Researcher: The target is thiamine-phosphate synthase: MKTARERFALYAVTDRVRARSSGELLAQVAAAIRGGAGIVQLREKELPFGEFLREAEEFVALCRSLGALSIINDNVEIARLTGADGVHVGQEDMAAARARELLGPGRLIGVSAHTVEEARAAYEMGADYLGTGAAFVTGTKADAKPIERGTIRAITSAVPIPVVAIGGITAANLPELRSLGLAGAAVASAIFASDDPEAAARALLPICQSL

The starting binder is: SDPFAGLSEEEVEAFREFYRAASATGDPREQARLGRELVREILRINKEAGVAPEEANERAQKLARIYFALQ

The two are predicted to dock like this:
Amino acid sequence: MKTARERFALYAVTDRVRARSSGELLAQVAAAIRGGAGIVQLREKELPFGEFLREAEEFVALCRSLGALSIINDNVEIARLTGADGVHVGQEDMAAARARELLGPGRLIGVSAHTVEEARAAYEMGADYLGTGAAFVTGTKADAKPIERGTIRAITSAVPIPVVAIGGITAANLPELRSLGLAGAAVASAIFASDDPEAAARALLPICQSL
Amino acid sequence: SDPFAGLSEEEVEAFREFYRAASATGDPREQARLGRELVREILRINKEAGVAPEEANERAQKLARIYFALQ
Repeated sequence: MKTARERFALYAVTDRVRARSSGELLAQVAAAIRGGAGIVQLREKELPFGEFLREAEEFVALCRSLGALSIINDNVEIARLTGADGVHVGQEDMAAARARELLGPGRLIGVSAHTVEEARAAYEMGADYLGTGAAFVTGTKADAKPIERGTIRAITSAVPIPVVAIGGITAANLPELRSLGLAGAAVASAIFASDDPEAAARALLPICQSL
Repeated sequence: SDPFAGLSEEEVEAFREFYRAASATGDPREQARLGRELVREILRINKEAGVAPEEANERAQKLARIYFALQ
């Protein structure tokens, strides 16, 4: 599948830290897209399947109406049921291959990859883009080390598909990721924990575009 | 193994009805619509039967997975 590299510049990932409902979360999604996010990933870890399906249906419609690509985290059934533009999956066995089988050749499959070997394997299995990280210290797994910049550069050199950095990214630290071959950045809390997600996205976008 | 193990007769019949309709169309958008209707029907059946919401949602997700695996 071909998707313009420019769409990966600002990749928003939802985070329920501030939103109290699907409606509030989707308002933040719309704001992120108005601020320049070209791709949004819907990430829900706690919602019952039926509620996640209803939210994802609205999410996909919203992204389409505003011209952003919709990605569902992990749940290929939800992506297939809603017509999402793709899924993002981790390193669990067969996740990318299973996603491709269910979604077909026309949908995006993103894969988390943190080593050159993982990146090459994901590409060979049909990934359309990679996420790699954590780029910076993240708060919840306090002892996890950030991925080395040299490893990011090795990953972006090893595959021909877009690679976005993820994990701990803010407007303040994002410039440190320049010249590593990244297509952009995946940003969660810097947008979704903000009082003003549109302004947060707008501040991030030109930095993402200069990576 | 039996993909319908632990499901009621009503749930199995609902699955078969929606799956048959989905198999008759070649339109992926219609297959997705029918799949969403199946999920809603499974949740309704379990709610009326007094099944706990967590269990009902696990069943609906399992059936959605089977629905697409058989397509």

Modeller: All structures and binding effects here are computed, not measured.

Researcher: Does Q61Y+R65L improve predicted binding over the starting design?

Modeller: No, predicted binding declines sharply. In the binder's third helix, Q61 rests against target F49 and R65 against target E77. The variant has no reliable placement on the target, so there are no new contacts to inspect, and neither swap can be blamed alone.

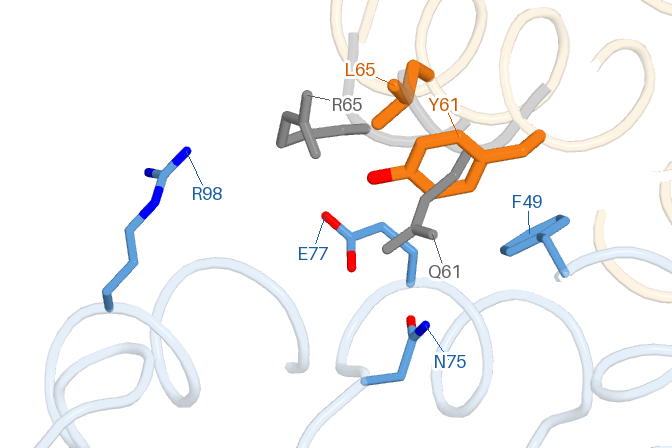
Q61Y+R65L, with old side chains in gray, new ones in orange, and target F49, N75, E77 and R98 in blue. Each close-up shows one of several predicted models, with close polar atoms joined by dashes; the discussion ignores those that don't recur across predictions.

Researcher: Does Q61L alone tighten or loosen the modelled complex?

Modeller: Neither, so the starting sequence remains the working design. Leucine keeps the contact with target F49 and adds E77. Binder R40 gains a salt bridge to target E57 and binder F68 reaches target L102, while binder A64 loses target E77, with little net effect.

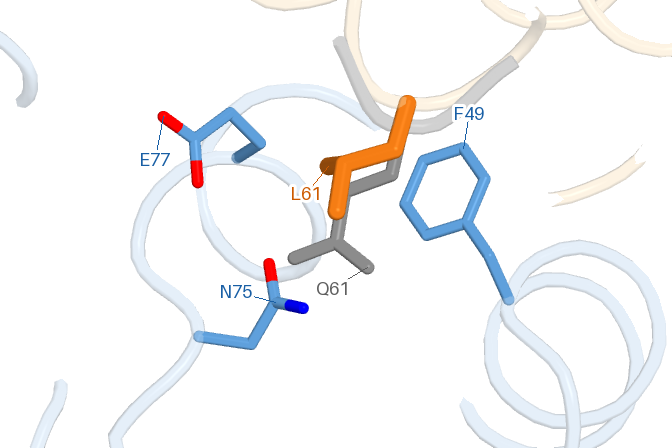
Q61L beside target F49, N75 and E77.

Researcher: Is the A69L variant expected to bind less or more avidly than the working design?

Modeller: More avidly, and the swap is kept. This third-helix alanine has no lasting contact, whereas leucine reaches target E101 and L102, probably burying more nonpolar surface. Binder Q61 also gains a hydrogen bond to target E77, though binder A64 loses target F49.

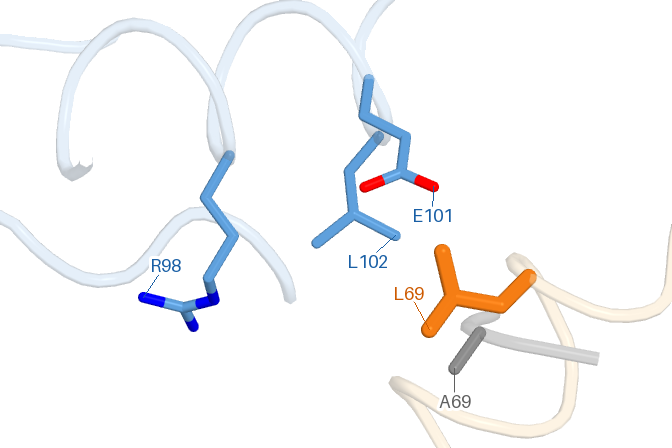
A69L beside target R98, E101 and L102.

Researcher: Does adding K62R improve predicted binding?

Modeller: No, it is on a par, and the swap is dropped. Neither lysine nor arginine makes a persistent target contact from this third-helix position, which likely explains why exchanging one positive side chain for another matters so little.

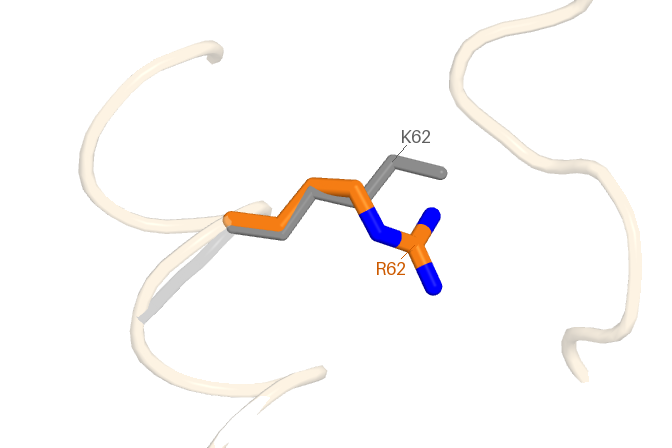
K62R, with no target residue near enough to draw.

Researcher: In the model, does A64L tighten or loosen the complex?

Modeller: It loosens it greatly, so alanine stays. Binder A64, in the third helix, touches target E77, while leucine meets F49 and L81. However, binder A60 loses target F49, and binder Q61 loses its packing and hydrogen bond with target E77. The extra bulk may push these neighbours away, even though leucine suits a hydrophobic patch chemically.

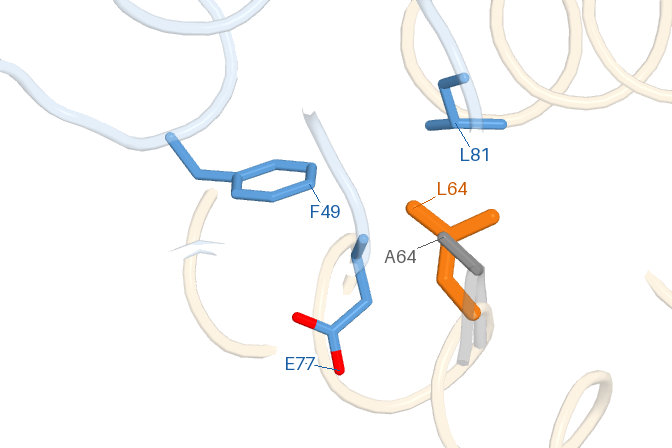
A64L beside target F49, E77 and L81.

Researcher: Is R36A+A60W predicted to bind less or more avidly?

Modeller: Far less avidly, and both swaps are discarded. Binder R36, in the second helix, forms a salt bridge with target E57 and a hydrogen bond to the backbone of target L81. Binder A60, in the third, lies against target F49. The variant finds no dependable pose. Alanine cannot make arginine's polar links, and tryptophan may crowd the interface, but the two effects cannot be separated.

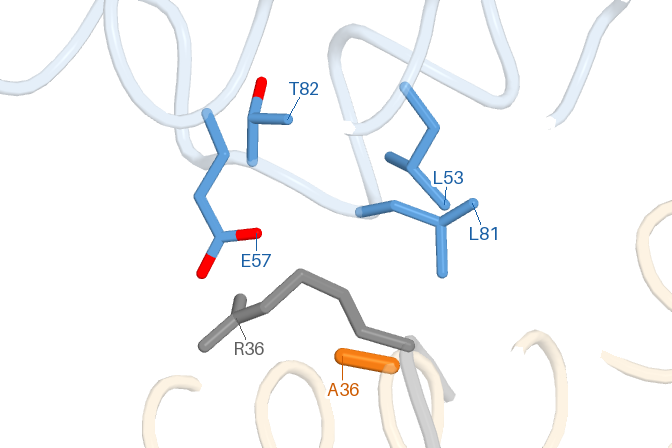
R36A, with the variant laid onto the earlier design's pose, beside target L53, E57, L81 and T82.

Researcher: Compared with the working design, does N57S improve computed binding?

Modeller: No, it declines steeply, so asparagine stays. From the binder's third helix, N57 touches target P48 and F49 and hydrogen bonds to the backbones of F49 and G50. Serine keeps only the F49 contacts. It is probably too short to span this spot, where a target loop turns into a helix and backbone groups are available for bonding.

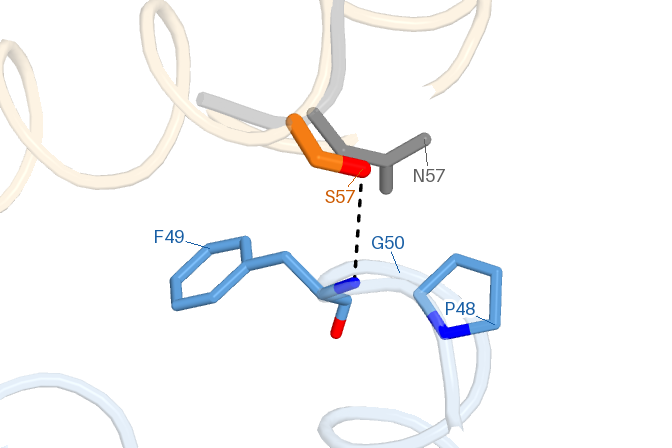
N57S beside target P48, F49 and G50.

Researcher: Does V39K tighten or loosen the predicted complex?

Modeller: It loosens it severely and is not kept. Binder V39, in the second helix, sits against target F49 and L53. With lysine, the binder cannot be placed with confidence. A long, charged side chain is plausibly costly to bury against those hydrophobic residues.

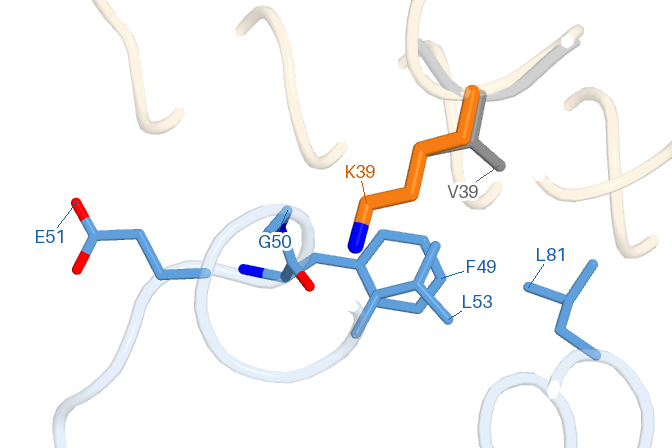
V39K, laid onto the earlier design's pose, beside target F49, G50, E51, L53 and L81.

Researcher: Is A60Q+Q61V expected to bind less or more avidly?

Modeller: Much less avidly, so the working design stands. Both original binder residues touch target F49, and Q61 also hydrogen bonds to target E77. No trustworthy arrangement emerges for the variant. Glutamine may be too large at position 60, and valine is a poor helix former, but neither explanation is tested alone.

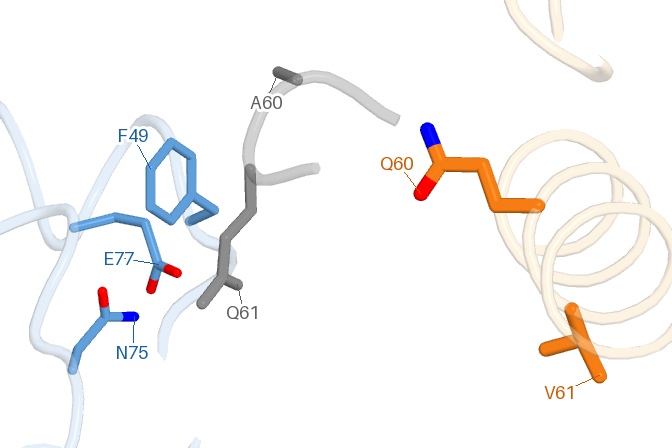
A60Q+Q61V, laid onto the earlier design's pose, beside target F49, N75 and E77.

Researcher: Does R65I improve predicted binding?

Modeller: No, it declines, and arginine stays. In the working design, binder R65 forms a salt bridge with target E77, although it lies near the target's positive R98. Isoleucine still touches E77 but cannot pair with its charge. Binder Q61 also loses its hydrogen bond to that glutamate, and target F49 trades packing with binder N57 and A60 for A64. The lost polar links seem to outweigh any relief from repulsion.

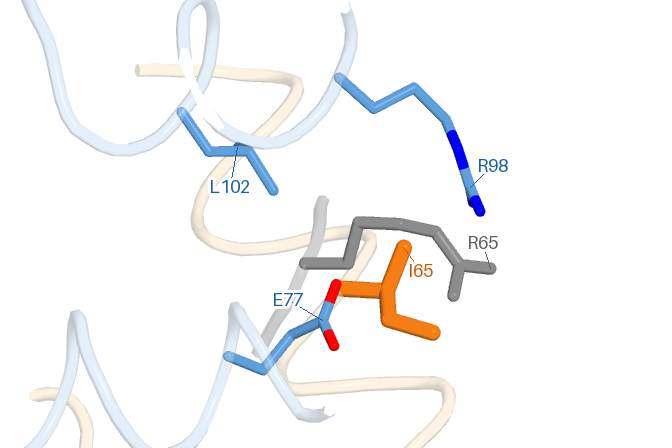
R65I beside target E77, R98 and L102.

Researcher: Does F68L tighten or loosen the modelled complex?

Modeller: It tightens it, and joins A69L in the working design. This third-helix phenylalanine contacts target R80, L81 and L102, while leucine contacts E77, R80 and L81. Binder A64 regains target F49, and binder Q61 stops packing against target E77. Leucine may fit more comfortably than the rigid ring, though the contacts alone do not clearly explain the gain.

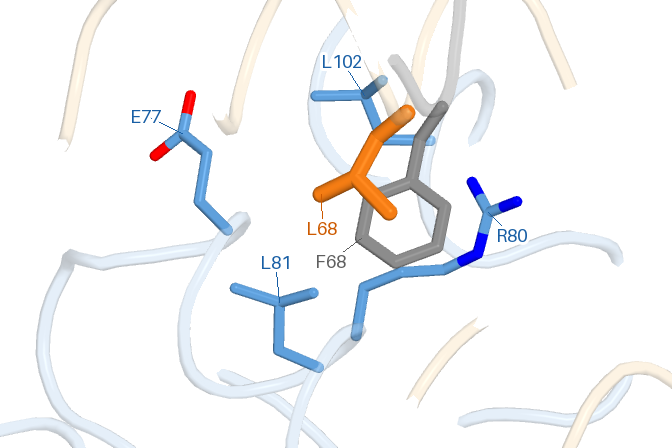
F68L beside target E77, R80, L81 and L102.

Researcher: Is A32Q+Q61Y predicted to bind less or more avidly?

Modeller: Less avidly, and neither swap is kept. The binder sits differently on the target. Its second-helix A32 touches target L81, whereas glutamine meets target F52 and hydrogen bonds to the backbones of E44 and L47. Binder position 61 leaves target F49 for L53, L81 and E57, hydrogen bonding to the last. These contacts belong to another pose, so they do not simply add to the old interface, and either swap could be responsible.

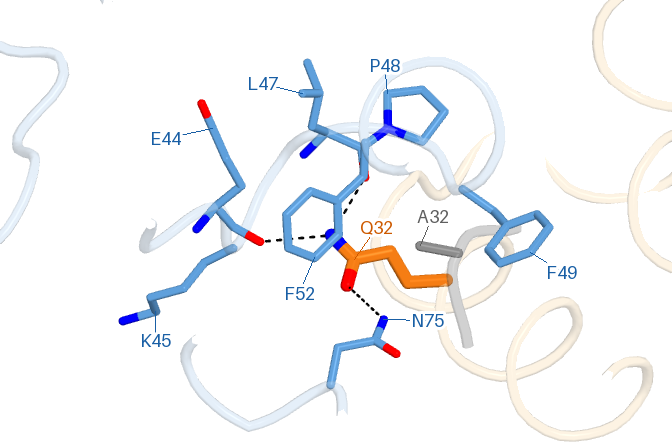
A32Q, with the old binder laid onto the new pose, beside target E44, K45, L47, P48, F49, F52 and N75.

Researcher: Does R36Q+Q61A improve computed binding?

Modeller: No, it falls sharply, and the working design is unchanged. Binder R36 lies against target L53, pairs with E57 and bonds to the L81 backbone, while binder Q61 touches target F49. The variant has no convincing pose. Glutamine lacks arginine's charge and reach, which would fit the result of R36A+A60W, but a second swap clouds both cases.

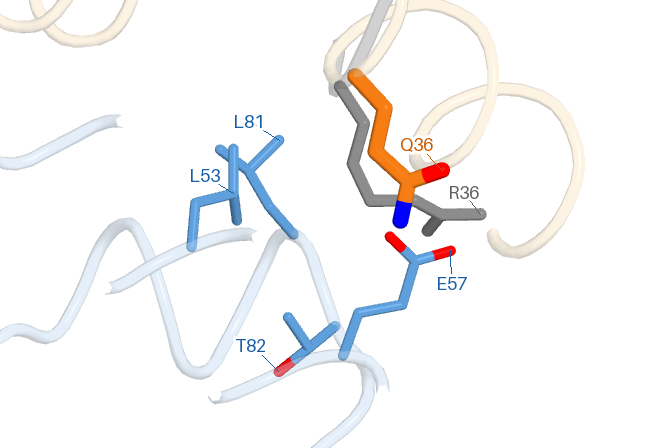
R36Q, with the variant laid onto the earlier design's pose, beside target L53, E57, L81 and T82.

Researcher: In the model, does R40Y+Q61E tighten or loosen the complex?

Modeller: It tightens it, and both swaps enter the working design. Binder R40, in the second helix, only grazes target E57, whereas tyrosine hydrogen bonds to it and lies against target L53 and R54. Binder E61 keeps target F49 and adds a hydrogen bond to target N75, despite the like charge of nearby E77. Binder N57 loses its packing with target F49, as does binder L69 with target L102. The aromatic packing and new hydrogen bonds may outweigh these costs, but the credit belongs to the pair.

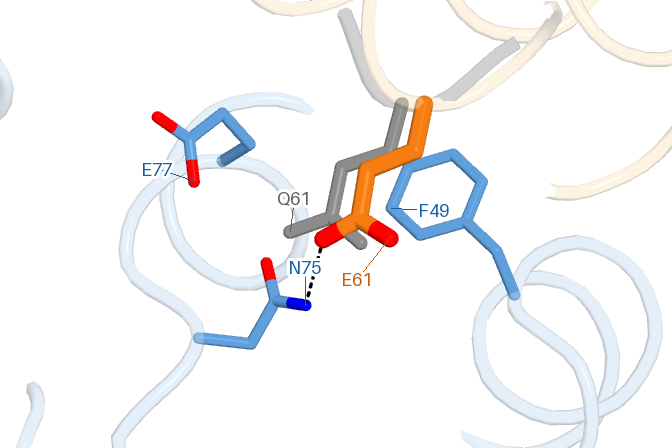
Q61E beside target F49, N75 and E77.

Researcher: Is L68A expected to bind less or more avidly than that design?

Modeller: Less avidly, so leucine stays. Binder L68 now spans target E77, R80, L81 and L102, while alanine reaches only R80. Binder E61 is no longer close to the negative target E77, but that apparently does not make up for the lost packing.

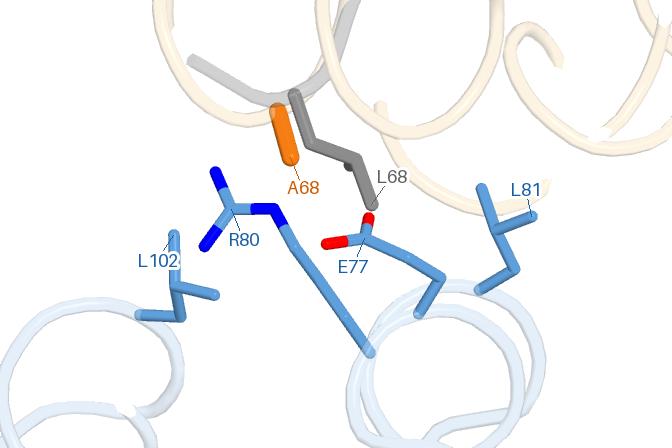
L68A beside target E77, R80, L81 and L102.

Researcher: Which design comes out best overall?

Modeller: The one carrying R40Y+Q61E+F68L+A69L, which has a confidently modelled interface and is predicted to bind far better than the start. Its sequence is: SDPFAGLSEEEVEAFREFYRAASATGDPREQARLGRELVYEILRINKEAGVAPEEANERAEKLARIYLLLQ

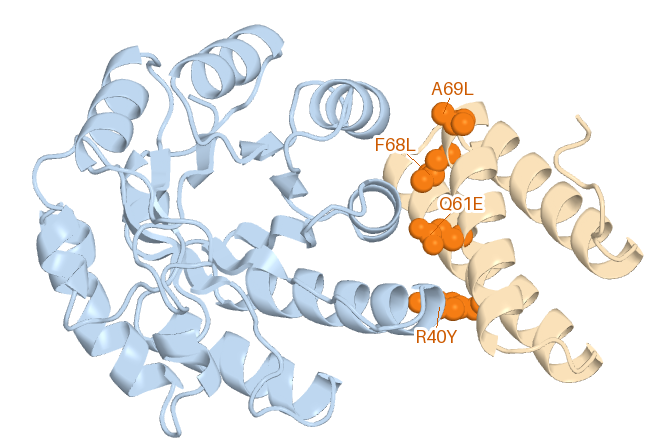
The whole final complex, with the target in pale blue, the binder in pale orange and side chains that differ from the start as orange spheres.

Researcher: What does this target want from a binder?

Modeller: The predictions favor two helices covering target F49, L53 and L81 with closely fitting nonpolar side chains. On the binder, that means valine at 39, a small alanine at 64, and leucine at 68, where both phenylalanine and alanine fare worse. Leucine at 69 helps when introduced, although it is not among the final interface contacts.

Around that patch, they favor binder N57 bonding to the target backbone at F49 and G50, and binder R36 and R65 pairing with target E57 and E77. Binder Y40 and E61 help as a pair, adding hydrogen bonds to target E57 and N75.

The binder changes to avoid are lysine at 39, extra bulk at 64, a shorter side chain at 57 and loss of the positive charge at 65. Replacing R36 or enlarging A32 or A60 also looks risky, though that evidence comes only from paired swaps.